# Shaping a minibinder for a MobA-like NTP transferase domain

The starting design is an 82-residue helical minibinder that rests its first two helices, and the loop between them, against a bacterial MobA-like NTP transferase domain-containing protein. The structures and binding effects described here are inferred by computation, not observed in experiments.

Target sequence: MNKIVGLLLAAGSARRFGGNKLLQRLPDGELIIAASARTLATSTDRCIALIRPDQPQLRHTLTNLGIECIEVIHADEGMGVTLASGVQATHEAAGWLVALGDMPCIKPDTVRAVAKAIRLGADIAAPFHEGQRGHPVGFAARWGEALSVLTGDTGARNILREQANAIVRVPVNDSGCLLDIDTPADLQALSSTQGFA

Starting binder: QREFTDEQMRQIYRIIKRYIGQPPDVEFLEEAIEFLSSRFGVSSDEILDFLREKAREYRYSVSDEELKKLARDLWEFLVRNQ

From the binder's first helix, M9 leans on the target's L120, Y13 lies across its G121, A122 and V168, and K17 meets its A166. Binder R14 sits near a like charge, target R142. In the loop, binder P23 covers target residues N165 to V168. From the second helix, V26 touches target A117, and E30 forms a salt bridge with target K116.

Every replacement is made in the binder and judged against the working design, meaning the best one so far.

## 1. R10L and E30K

Binder R10 only grazes target I118, G121, A122, D123 and A140, while E30 pairs with target K116. Suppose R10L and E30K were introduced together. What would happen to binding?

It would probably weaken, so the starting design stays. The variant has no reliable modelled position on the target. Lysine at 30 would face another positive charge, a plausible penalty, but the effects of the two replacements cannot be separated.

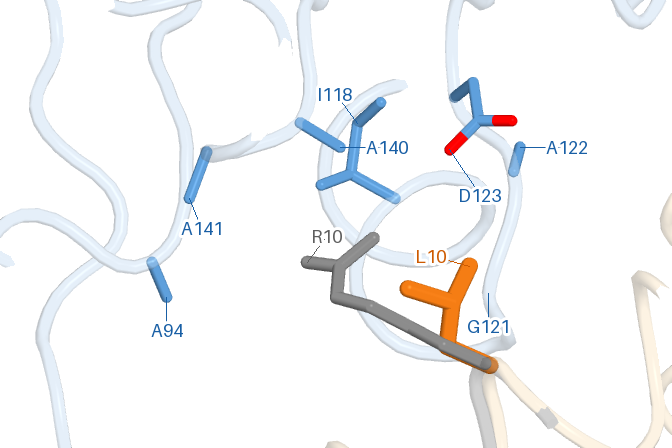
R10L is overlaid on the earlier design's pose near target I118, G121 and D123, with the old side chain gray, the new one orange and target residues blue. The close-ups each come from a single predicted structure, whose polar contacts are dashed; some don't hold up in repeat predictions, and the text doesn't count them.

## 2. E66D

E66, in the binder's fourth helix, has no lasting contact with the target. If the E66D variant were made, would it lose grip?

No, its predicted grip stays about the same, and the replacement is not kept. D66 makes no steady contact either, so shortening this side chain while keeping its charge probably goes unnoticed at the interface.

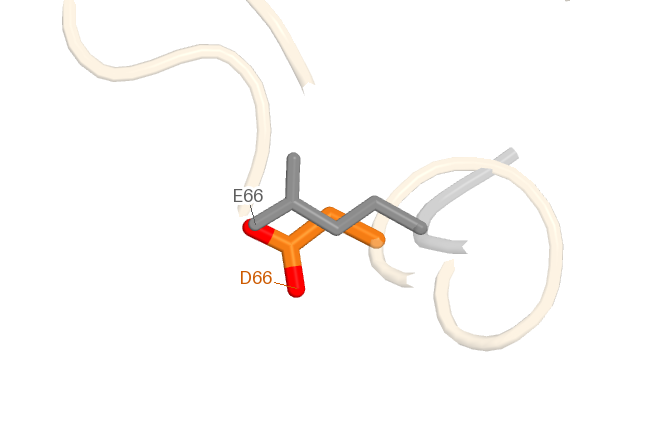
E66D is shown with no target residue close enough to draw.

## 3. D6Y and M9P

Binder D6, in the loop before the first helix, just brushes target M1, and M9 rests on target L120. Can a variant with D6Y and M9P out-bind the working design?

Yes, it is predicted to, and it becomes the working design. Y6 lies against target N2 and A94 and hydrogen-bonds to the A94 backbone, while P9 keeps the contact with L120. Elsewhere, binder R10 settles against target G121 and hydrogen-bonds to the I118 backbone, and binder I33 reaches L120.

Tyrosine offers a broad ring and a polar tip, and proline is often comfortable near the start of a helix. Either could help, and neither is tested alone.

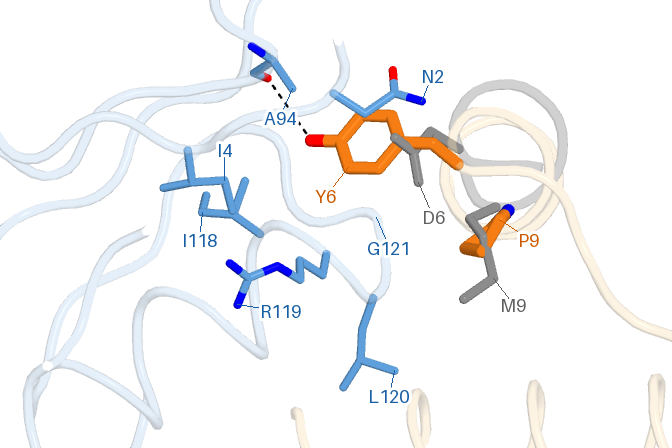
D6Y and M9P are shown with target residues including N2, A94 and L120.

## 4. E30L

Binder E30, in the second helix, lies against target K116 and pairs with its charge. Suppose E30L were introduced. How would binding respond?

It would likely weaken sharply, and E30 stays. No dependable bound arrangement emerges. Leucine could cover the lysine's hydrocarbon stem but cannot form a salt bridge, which suggests that the charge matters here.

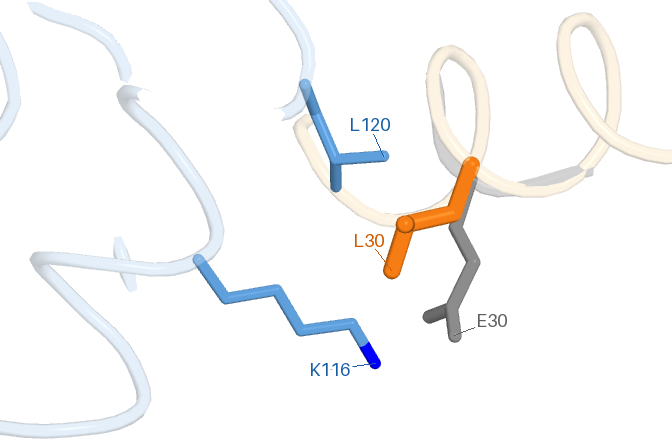
E30L is overlaid on the earlier design's pose beside target K116 and L120.

## 5. Y6F and P9E

Binder Y6 touches target N2 and hydrogen-bonds to A94, and P9 sits on target L120. If Y6F and P9E were made together, would the binder lose grip?

Yes, its predicted grip loosens greatly, and the pair is dropped. Where the variant sits is uncertain. Phenylalanine lacks tyrosine's hydroxyl, and glutamate would put a charge beside a greasy leucine, so either or both may be responsible.

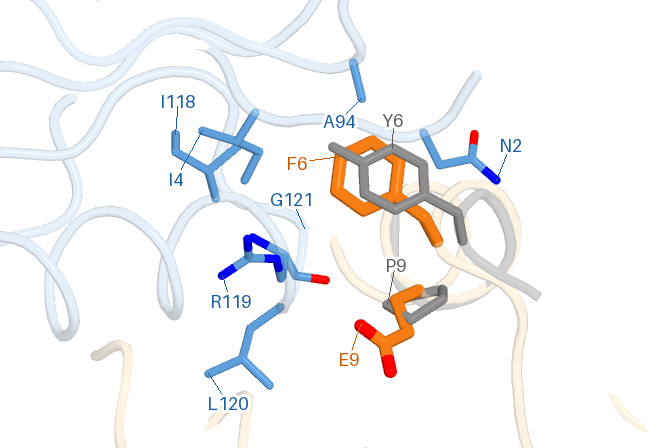
Y6F and P9E are overlaid on the earlier design's pose near target N2, A94 and L120.

## 6. R10Y

Binder R10, in the first helix, rests against target G121 and hydrogen-bonds to the I118 backbone. Can the R10Y variant out-bind the working design?

No, it is predicted to fall far short and is discarded. It cannot be placed on the target with confidence. Arginine's flexible chain carries several hydrogen-bond donors suited to backbone oxygens, and a rigid ring probably cannot make the same approach.

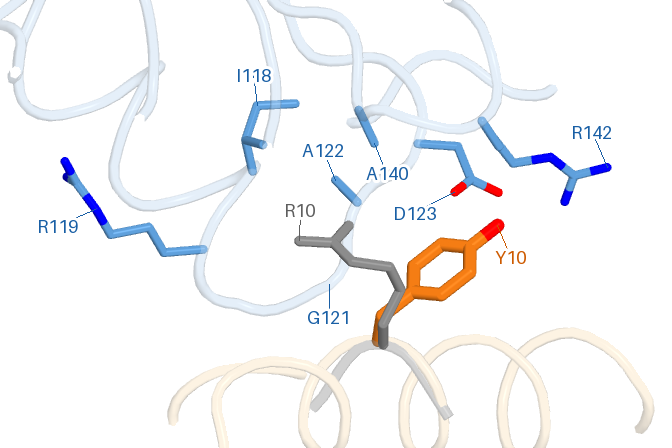
R10Y is overlaid on the earlier design's pose near target I118, G121 and D123.

## 7. R14N and E30D

In the working design, R14 forms a salt bridge with target D123 while still lying near target R142, and E30 pairs with target K116. Suppose R14N and E30D were introduced. What would become of binding?

It would probably be much weaker, so neither is kept. The modelled complex is unreliable. Both new side chains are shorter and may fail to reach their partners, but this design cannot show which matters more.

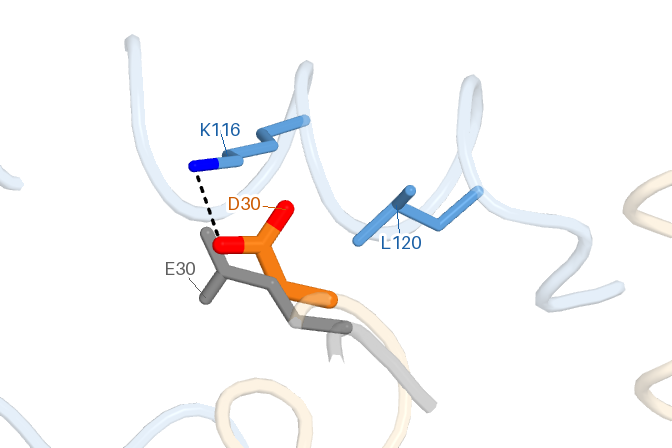
E30D is shown with target K116 and L120.

## 8. Y13L and P24D

Binder Y13 spreads over target G121, A122 and V168, while P24, in the loop, skims V168. With Y13L and P24D, would the binder lose grip?

Yes, its grip is expected to loosen greatly, and the working design stands. No trustworthy placement is found. Leucine gives up the flat aromatic face, and aspartate brings a charge near a valine. Both are possible costs.

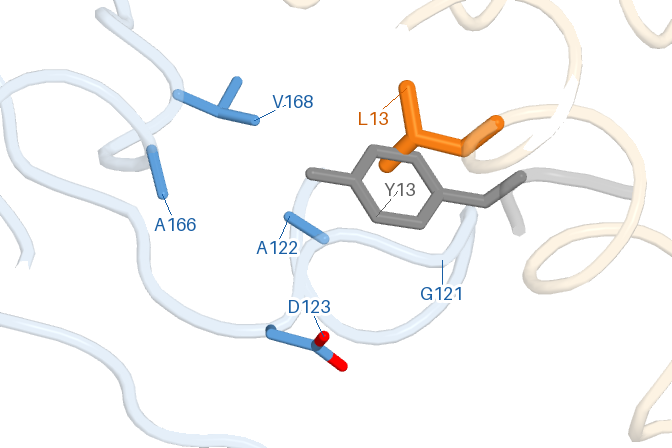
Y13L is shown with target residues including G121, A122 and V168.

## 9. E30I

Binder E30 supplies the negative charge opposite target K116. Can the E30I variant bind more tightly than the working design?

No, its computed binding is far weaker, and E30 is retained. Its position on the target is unresolved. With leucine and isoleucine each failing alone, the likeliest reading is that nonpolar contact cannot stand in for the salt bridge.

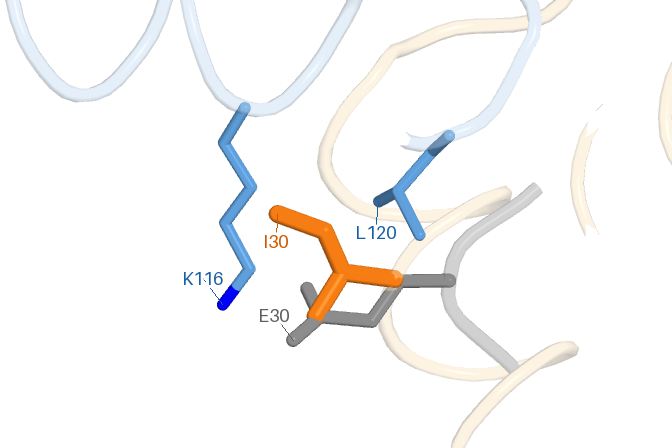
E30I is shown beside target K116 and L120.

## 10. R14Q

Binder R14, in the first helix, is attracted to target D123 but lies close to positive R142. Suppose R14Q were introduced. What would happen to binding?

Probably little change at all, and the working design keeps R14. Q14 hydrogen-bonds to D123. Losing the salt bridge may be offset by losing the repulsion from R142, so a positive charge seems optional here.

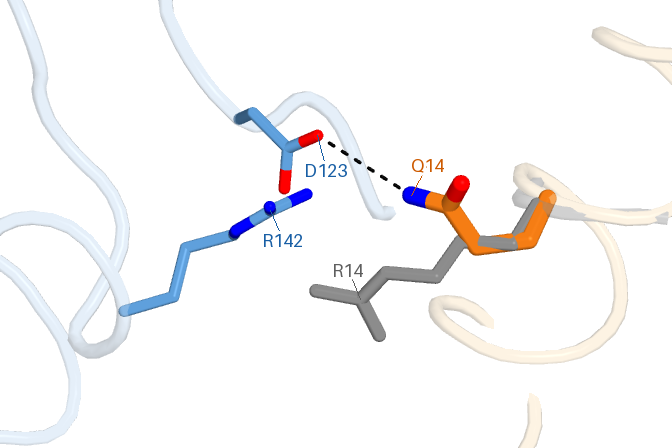
R14Q is shown with target D123 and R142.

## 11. R14L

Binder R14 faces two charged target residues, D123 and R142. If the R14L variant were made, would its hold slacken?

Yes, its predicted hold is far looser, and it is set aside. It has no convincing bound pose. Leucine, like glutamine, removes the repulsion, but it offers D123 no hydrogen bond, which probably explains the difference.

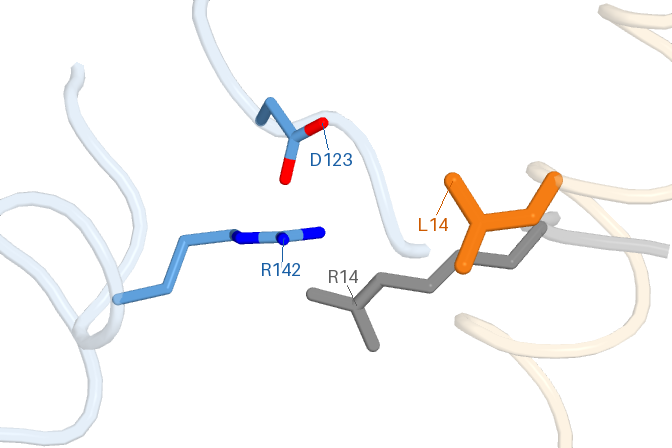
R14L is shown beside target D123 and R142.

## 12. Y6I and V26M

Binder Y6 contacts target N2 and A94, and V26, in the second helix, touches target A117. Can a variant with Y6I and V26M out-bind the working design?

No, it is expected to fall well short, and both are dropped. The model cannot settle on a placement. Isoleucine lacks the ring and hydroxyl, while the longer methionine might crowd its site. Their separate effects are unknown.

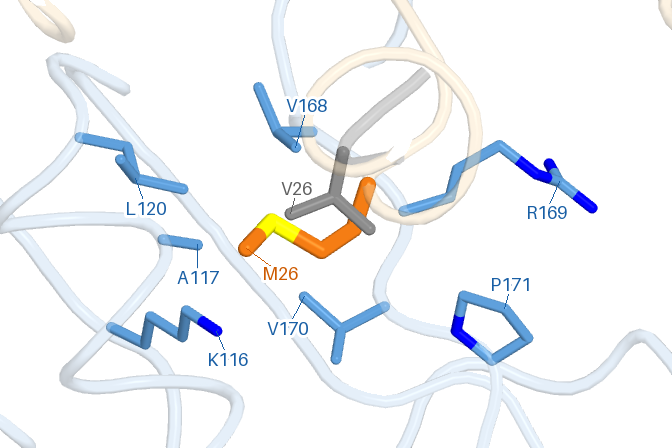
V26M is shown among target residues including A117, V168 and V170.

## 13. R10T

Binder R10 reaches past target G121 to the backbone of I118. Suppose R10T were introduced. How would binding change?

It would likely weaken greatly, so R10 stays. The variant's pose is uncertain. Threonine can donate a hydrogen bond but is probably too short to deliver it. Taken with R10Y, this suggests a need for both reach and flexibility.

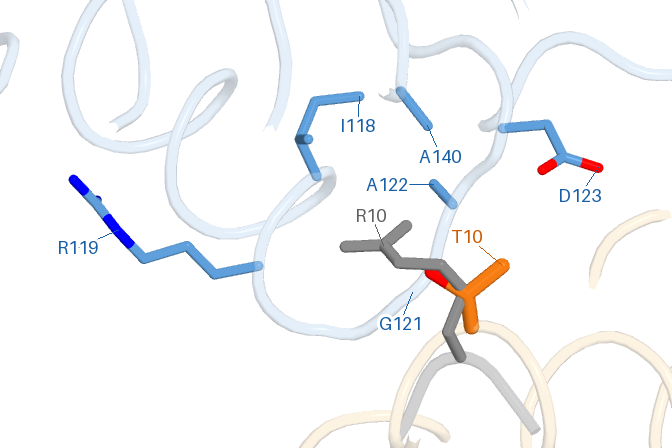
R10T is shown with target residues including I118, G121 and A140.

## 14. E27M

Binder E27, in the second helix, makes only glancing contact with target P171. If the E27M variant were made, would it lose grip?

Yes, its predicted grip loosens, and it is not adopted. M27 makes no steady contact with the target. So little is lost that the contacts do not explain the decline.

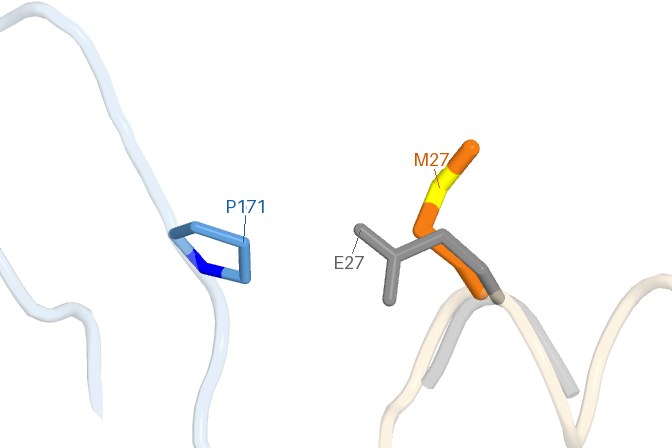
E27M is shown near target P171.

## 15. R14K

Binder R14 pairs its positive charge with target D123, near R142. Can the R14K variant out-bind the working design?

No, it falls short in the prediction, and R14 remains. K14 has no lasting target contact, although binder R10 gains a hydrogen bond to the target's G121 backbone. Since neutral glutamine holds level, actually engaging D123 appears to matter more than carrying a charge.

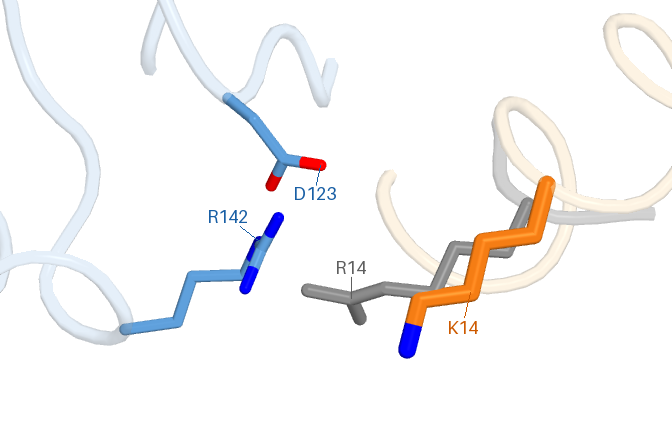
R14K is shown with target D123 and R142.

## 16. P24L

Binder P24, in the loop between the first two helices, lightly touches target V168. Suppose P24L were introduced. What would happen to binding?

It would likely improve greatly, and this becomes the working design. L24 forms a backbone-to-backbone hydrogen bond with R169, in a target strand. Binder Y13 gains contact with target D123 and a hydrogen bond to the A166 backbone, and binder K17 bonds to the N165 backbone. Meanwhile, binder P23 lets go of target A166, I167 and V168.

Proline has no backbone NH and restricts the chain, so replacing it probably lets the loop align with the strand. Aspartate also supplies an NH, but P24D was tried only with Y13L, leaving open whether the side chain's identity matters.

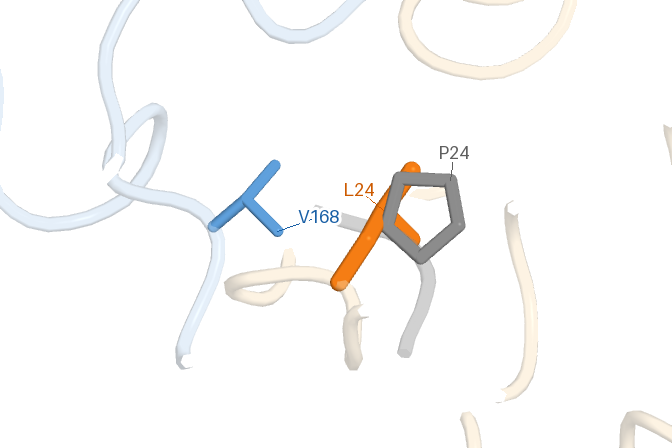
P24L is shown beside target V168.

## The resulting design

The best design overall carries D6Y, M9P and P24L. It is predicted to bind far better than the starting design, with a confidently modelled interface.

Final binder: QREFTYEQPRQIYRIIKRYIGQPLDVEFLEEAIEFLSSRFGVSSDEILDFLREKAREYRYSVSDEELKKLARDLWEFLVRNQ

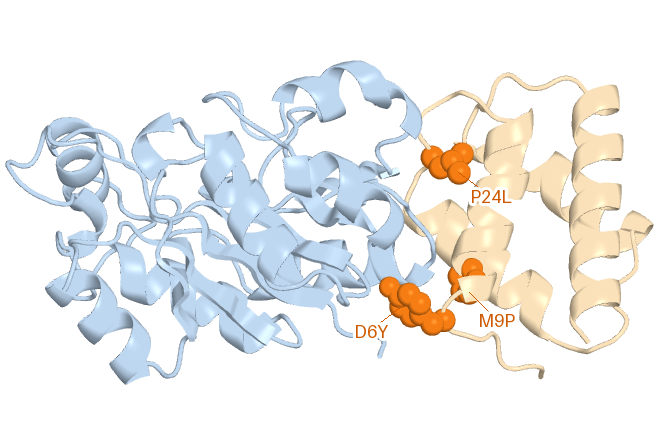
The whole final complex is shown with the target pale blue, the binder pale orange and side chains that differ from the start as orange spheres.

## What the target wants from a binder

The predictions favor hydrogen bonds to the target's exposed backbone. Binder L24 and V26 both pair with the R169 backbone, while Y6, Y13 and K17 bond to the backbone at A94, A166 and N165. This argues for tyrosines at 6 and 13, though neither is replaced alone, and for leucine over proline at 24.

They also favor nonpolar cover. Binder P9 and I33 meet target L120, Y13 and L29 meet V168, and V26 fits against A117, V168 and V170.

Among the polar positions, the models prefer glutamate at 30 opposite target K116, and arginine or glutamine at 14 to engage target D123. They prefer arginine at 10, which in the final design lies against target G121 and A140.

The replacements to avoid, by these predictions, are leucine or isoleucine at 30, leucine or lysine at 14, tyrosine or threonine at 10, and methionine at 27.